# An antibody Fv against a MerR family regulator

The starting design is an antibody Fv that sits on a largely helical surface of a MerR family transcriptional regulator from Lactobacillaceae. Its heavy chain lies against the helices, while its light chain reaches the neighbouring loops. Every structure and binding outcome here is predicted by computation, and none has been measured.

Target sequence: MNIQQVAAELLISPDTIRRWERLGMIPPIKRDNNGIRNLTKRDLQWLKFAKLLHAMNISSDFQIEYVKLVMLGKYATLARQTFVEEKLAQLQADYQCLVKQIKQIEQLVENEELD

Starting design: VH: EVQLVESGGGLVQPGGSLRLSCAASGFTFSSFDYNWVRQAPGKGLEWVGEIDSFLIGYTTHYAESVKGRFTISRDDSKNSLYLQMNSLKTEDTAVYYCARDSYGPFLSEEYLEEPAPWGQGTTVTVSS VL: DIVMTQTPLSLSVTPGQPASISCKSSQSLLDSGGDNYLNWVLQKPGQSPQRLIYEASNRASGVPDRFSGSGSGTDFTLKISRVEAEDVGVYYCMQTYTFSTFGQGTKLEIK

Binder residues carry H: for the heavy chain or L: for the light chain, and residues without a prefix belong to the target. Numbering is sequential along each chain.

The starting interface is rich in charge. H:Glu50 and H:Asp101 form salt bridges with Lys41, H:Asp52 with Lys48, and L:Glu55 with Arg42. H:Phe106 rests against Phe49 and Tyr66, while L:Tyr97 and L:Phe99 lie along the stretch from Asn38 to Leu44.

## CDR-H2 and the CDR3 loops

Step 1. What does H:I56L, a swap between isomers in CDR-H2, do?

Result: The variant is a better predicted binder and becomes the running best. Leucine keeps isoleucine's contacts with Gln45 and Lys48 and also reaches Phe49. Its neighbour H:Leu55 settles against Leu52, although H:Thr59 stops packing against Lys48. Branching farther from the backbone probably fits this hydrophobic patch better.

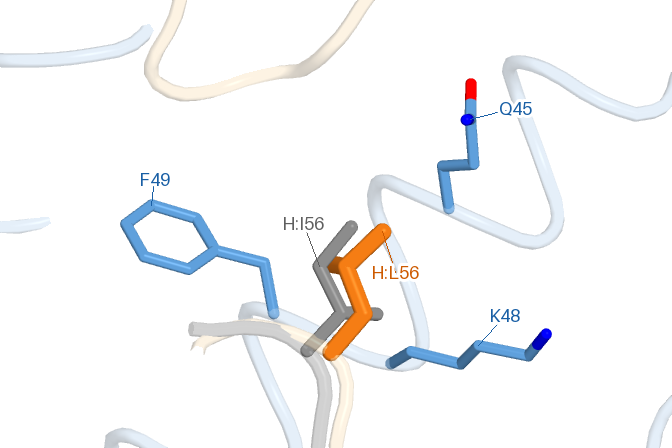
H:I56L, with the old side chain in gray, the new one in orange, and target residues Gln45, Lys48 and Phe49 in blue. Here and below, any dashes link polar atoms that lie close in one sampled model; the text goes by what most predictions agree on, which may be fewer bonds.

Step 2. How does L:Y97L fare in CDR-L3?

Result: The calculation disfavors it. Leucine retains the Thr40 contact and the backbone hydrogen bond with Lys41, but loses tyrosine's packing and hydrogen bond with Asn38. A shorter, wholly nonpolar side chain seems unable to engage that loop residue.

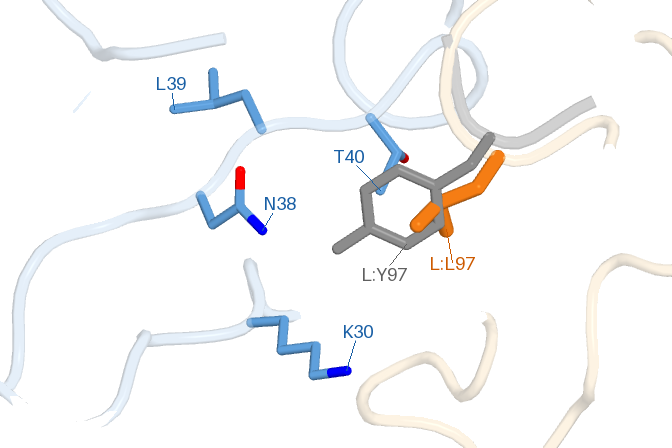
L:Y97L beside Lys30, Asn38, Leu39 and Thr40.

Step 3. What if H:F106R puts a positive charge in CDR-H3?

Result: This is a poorer predicted binder. In the running best, the phenylalanine lies against Val84, whereas arginine makes only a backbone hydrogen bond to Tyr66. H:Tyr103 and H:Pro105 also lose contacts, while H:Phe54 and H:Leu107 gain some. A charged group is probably ill suited to this nonpolar spot.

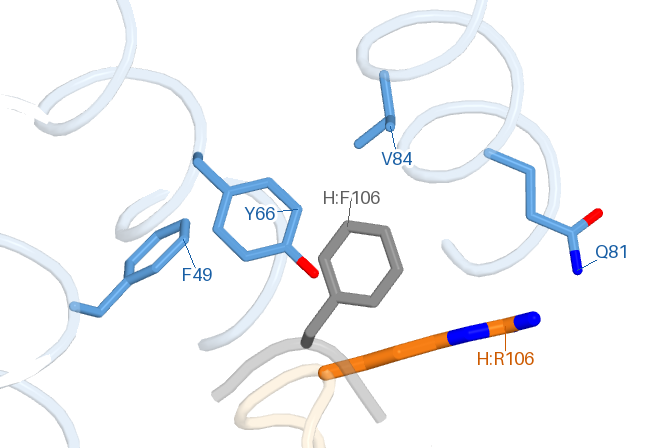
H:F106R with Phe49, Tyr66, Gln81 and Val84.

Step 4. What happens when H:E50Q/S108H and L:F99I alter CDR-H2, CDR-H3 and CDR-L3 together?

Result: The combination is strongly disfavored, and the calculation cannot place the binder reliably. Beforehand, H:Glu50 pairs with Lys41, L:Phe99 lies against Lys41 and Leu44, and H:Ser108 grazes Thr77 and Arg80. Removing both a charge and a ring around Lys41 is a plausible cause, but no single mutation can be blamed.

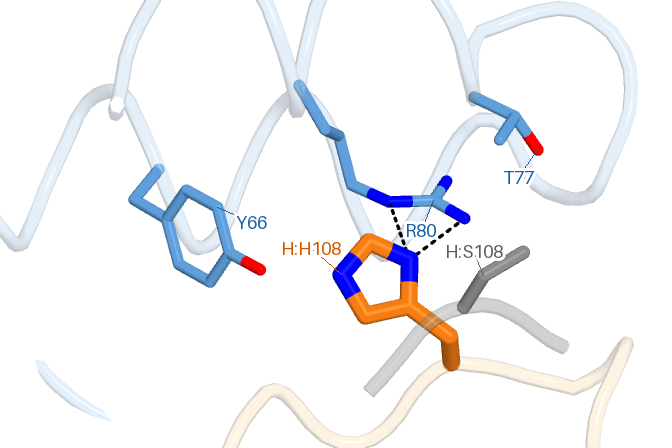
H:S108H with Tyr66, Thr77 and Arg80.

Step 5. Back in CDR-H2, what comes of H:L56T?

Result: It gives a poorer predicted binder, so leucine stays. Threonine contacts Gln45 and Lys48 but misses Phe49, just as isoleucine does. Both branch close to the backbone, which supports the idea that leucine's advantage is its reach.

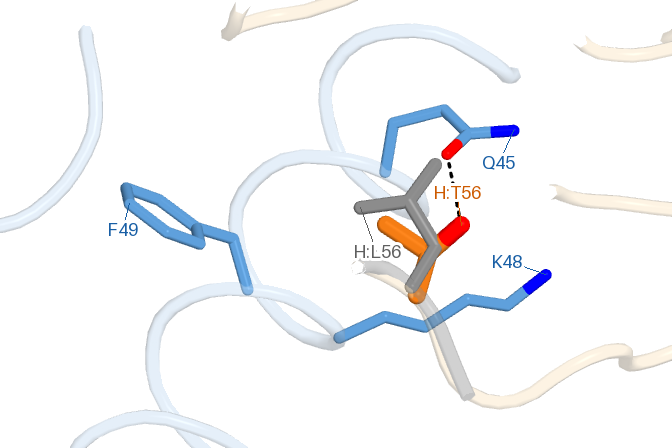
H:L56T beside Gln45, Lys48 and Phe49.

Step 6. And H:L55F, one position earlier?

Result: Predicted binding is about the same, and the mutation is not kept. Leucine packs against Leu52, while phenylalanine only brushes Lys48, Phe49 and Leu52. H:Phe54 takes up the Leu52 contact, which may even things out.

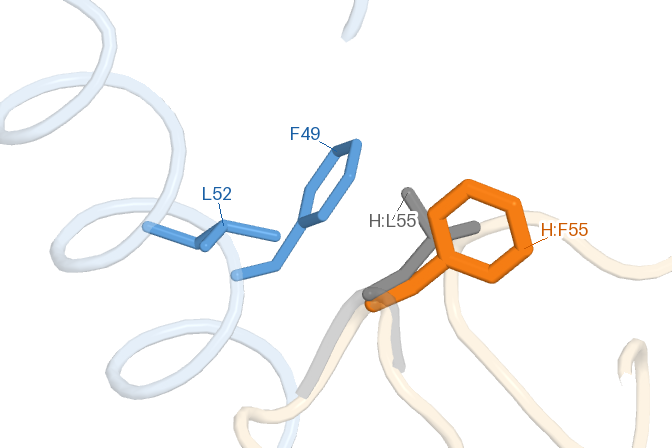
H:L55F near Phe49 and Leu52.

## CDR-L1 and its partner loops

Step 7. How do H:P105V in CDR-H3 and L:G33Q/D35K in CDR-L1 act together?

Result: The calculation favors them, and all are carried forward. L:Gln33 hydrogen-bonds to the backbone of Pro28, where glycine has no lasting contact. H:Val105 shows none of proline's contacts with Gln45, Trp46, Phe49 and Tyr66 in this model, and neither L:Asp35 nor L:Lys35 holds onto the target. The new hydrogen bond may help, but its share cannot be separated.

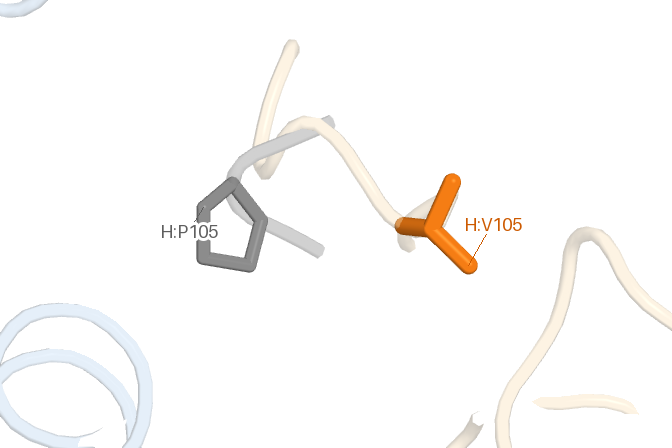
H:P105V, with the old binder overlaid on the new pose and no target residue near enough to draw.

Step 8. What about adding opposite charges in CDR-L1 and CDR-L3 with L:L30K/T98E?

Result: The prediction is essentially unchanged, and the running best stands. L:Lys30 skims the target's Lys30 as leucine does, and L:Glu98 rests against Met1 as threonine does. Neither charge finds a salt-bridge partner.

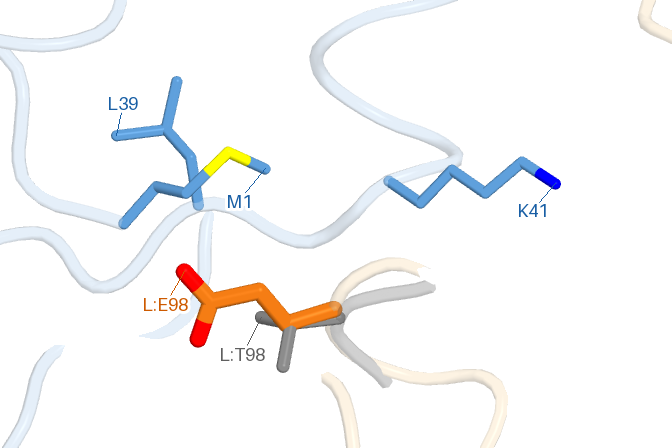
L:T98E with Met1, Leu39 and Lys41.

Step 9. What follows from trimming side chains in CDR-H3 and CDR-L1 with H:L107V and L:S32G?

Result: The pair makes a poorer predicted binder. Neither H:Leu107 nor H:Val107 has a persistent contact here. L:Ser32, however, packs against Pro28 and hydrogen-bonds to its backbone, while glycine only grazes Pro28 and Lys30. That loss is the likelier cause, though the mutations are not tested apart.

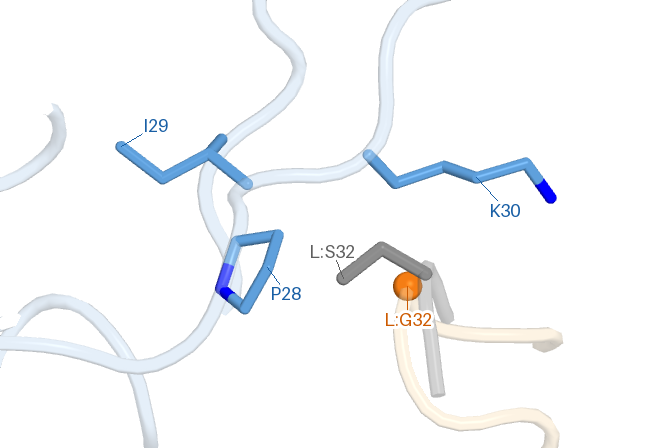
L:S32G beside Pro28, Ile29 and Lys30.

Step 10. How does CDR-L1 respond to L:Y37L?

Result: It is favored by the calculation and joins the running best. Leucine lies against Thr40 and Arg42 just as tyrosine does, and elsewhere L:Thr98 loses its contact with Met1. The ring appears dispensable, but the contacts do not explain the gain.

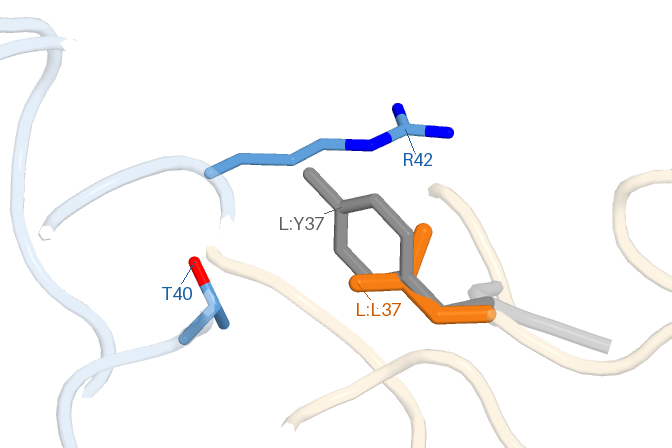
L:Y37L with Thr40 and Arg42.

Step 11. With L:Leu37 in place, what does L:Y97L do now?

Result: Again it is a poorer predicted binder. Tyrosine's packing against Asn38 disappears, as does its hydrogen bond, here made to that residue's backbone. L:Leu37 also slips off Thr40. The same outcome in two backgrounds strengthens the case that reaching Asn38 matters.

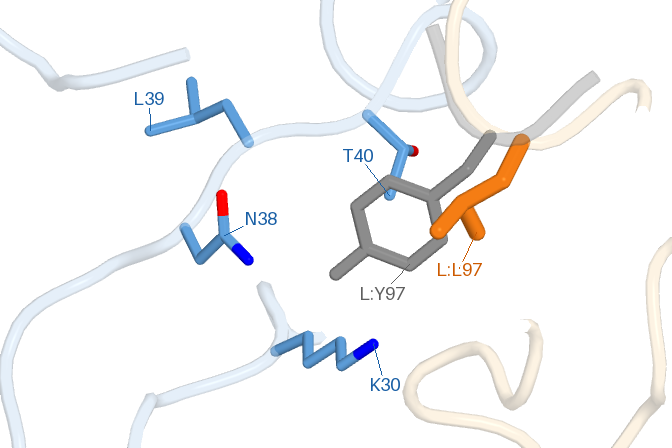
L:Y97L with Lys30, Asn38, Leu39 and Thr40.

Step 12. What if L:D31W replaces a small CDR-L1 acid with a large aromatic residue?

Result: The mutation is disfavored by the calculation. Aspartate only skims Lys30, Thr40 and Arg42, whereas tryptophan packs against Pro27, Thr40, Arg42 and Met71 and hydrogen-bonds to Asp43. A negative charge near Lys30 and Arg42 may be worth more than all that added contact.

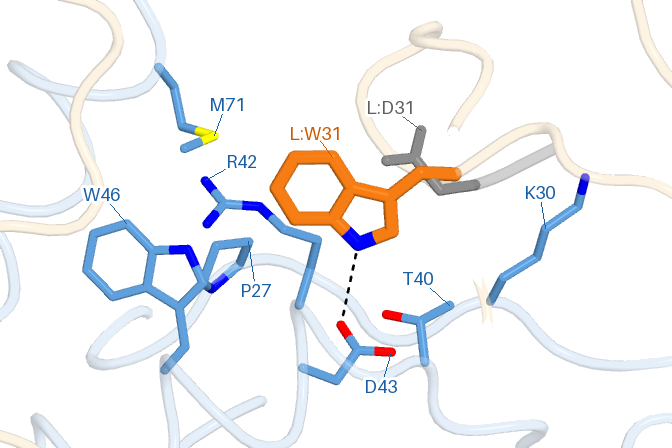
L:D31W among Pro27, Lys30, Thr40, Arg42, Asp43, Trp46 and Met71.

## Aromatic and acidic positions in the loops

Step 13. What is the effect of adding hydroxyl groups to both CDR3 loops, through H:F106Y and L:F99S?

Result: This is a far poorer predicted binder. H:Tyr106 keeps Tyr66 and Val84 and adds a backbone hydrogen bond to Tyr66, but loses Phe49. L:Ser99 gives up the packing against Lys41 and Leu44. Step 4 also removes L:Phe99 and fares badly, which suggests that this ring matters, although neither step isolates it.

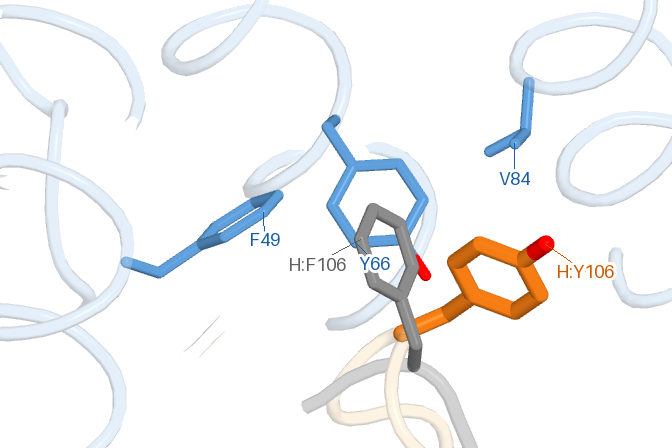
H:F106Y beside Phe49, Tyr66 and Val84.

Step 14. How does the aliphatic substitution L:D31L fare?

Result: The calculation strongly disfavors it. Leucine packs against Thr40, but L:Leu37 loses that same residue and L:Tyr97 loses its packing against Asn38. Gains elsewhere do not compensate. The missing charge is again a suspect, perhaps compounded by disturbed neighbours.

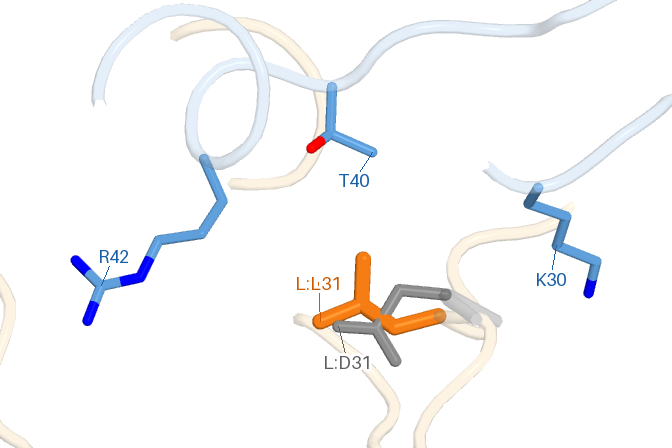
L:D31L near Lys30, Thr40 and Arg42.

Step 15. What happens when H:E109S removes an acid from CDR-H3?

Result: Predicted binding holds level, and glutamate stays. It makes only glancing contact with Gly73, Lys74 and Arg80, and serine makes no stable contact, so there seems little to lose in this background.

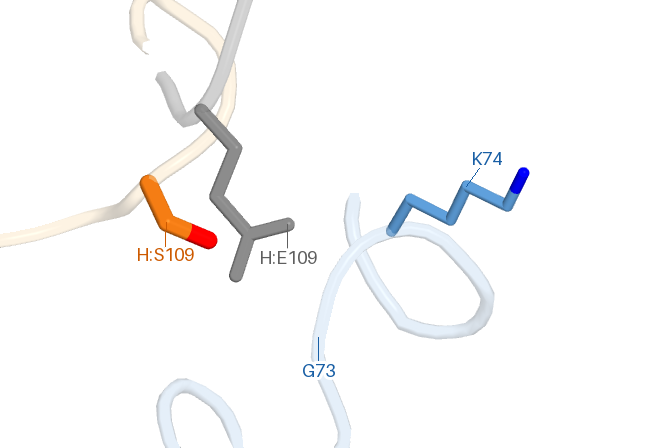
H:E109S near Gly73 and Lys74.

Step 16. And phenylalanine in CDR-L1, as L:D31F?

Result: It is a much poorer predicted binder. The ring lies against Thr40, Arg42 and Asp43, while L:Ser32 loses its packing against Pro28 and Lys30. Tryptophan, leucine and phenylalanine all add bulk and remove charge, so aspartate's advantage could lie in its size, its charge or both.

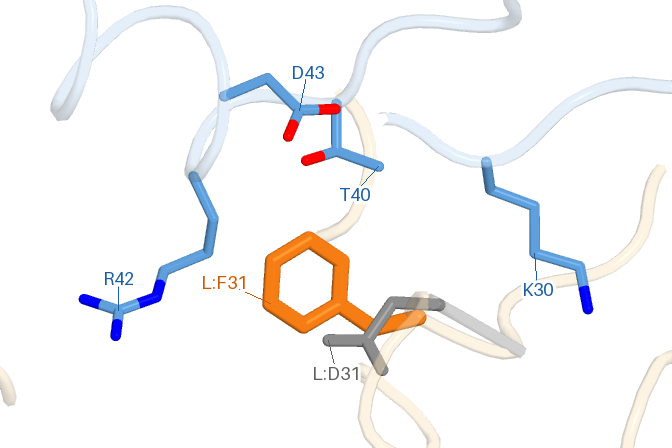
L:D31F with Lys30, Thr40, Arg42 and Asp43.

## The heavy chain around Phe49

Step 17. What comes of H:L55M/V105A, spanning CDR-H2 and CDR-H3?

Result: The pair gives a better predicted binder and is kept. Flexible methionine packs against Phe49 and Leu52, which H:Leu55 by now only brushes. H:Val105 has meanwhile settled against Gln45, Trp46 and Phe49, with a backbone hydrogen bond to Tyr66, and alanine retains just a light touch on Phe49. Elsewhere, H:Glu109 gains a salt bridge with Arg42 and H:Glu110 meets Thr77. Methionine may fill the patch better, or alanine may let CDR-H3 resettle, and this step cannot tell which.

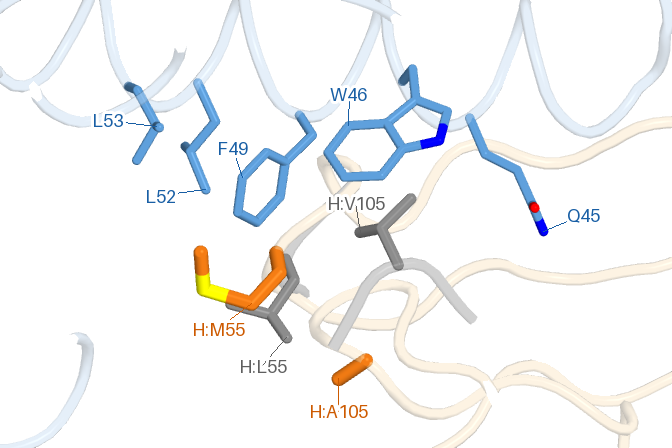
H:L55M/V105A with Gln45, Trp46, Phe49, Leu52 and Leu53.

## The whole interface

The design from step 17 is the overall best. It carries H:L55M/I56L/P105A and L:G33Q/D35K/Y37L, has a confidently modelled interface, and is a far better predicted binder than the start.

Final design: VH: EVQLVESGGGLVQPGGSLRLSCAASGFTFSSFDYNWVRQAPGKGLEWVGEIDSFMLGYTTHYAESVKGRFTISRDDSKNSLYLQMNSLKTEDTAVYYCARDSYGAFLSEEYLEEPAPWGQGTTVTVSS VL: DIVMTQTPLSLSVTPGQPASISCKSSQSLLDSQGKNLLNWVLQKPGQSPQRLIYEASNRASGVPDRFSGSGSGTDFTLKISRVEAEDVGVYYCMQTYTFSTFGQGTKLEIK

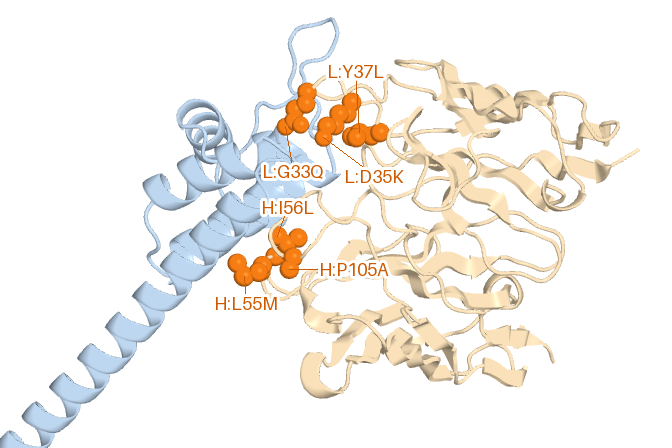
The final complex, with the target in pale blue, the binder in pale orange, and side chains that differ from the start as orange spheres.

What, then, does this target want? The predictions favor a binder that meets its basic residues with acids. H:Glu50 and H:Asp101 pair with Lys41, H:Asp52 with Lys48, H:Glu109 with Arg42, H:Glu110 with Arg80, and H:Glu113 with Lys74, though most of these are not tested individually.

They also favor hydrophobic side chains that reach the patch around Phe49, Leu52 and Val84. H:Leu56 and H:Phe106 have the clearest support, and H:Phe54, H:Met55 and H:Leu107 complete the cover. On the light chain, the preferred design has L:Tyr97 packing and hydrogen-bonding at Asn38, L:Leu37 against Thr40, and the small acid L:Asp31. Combined mutations also point to keeping L:Ser32 at the Pro28 backbone and L:Phe99 against Lys41.

The calculations argue against bulky hydrophobic replacements for L:Asp31, arginine in place of H:Phe106, and side chains with less reach than H:Leu56 or L:Tyr97. Extra contact alone does not make a better predicted binder, especially when it costs a well-placed charge.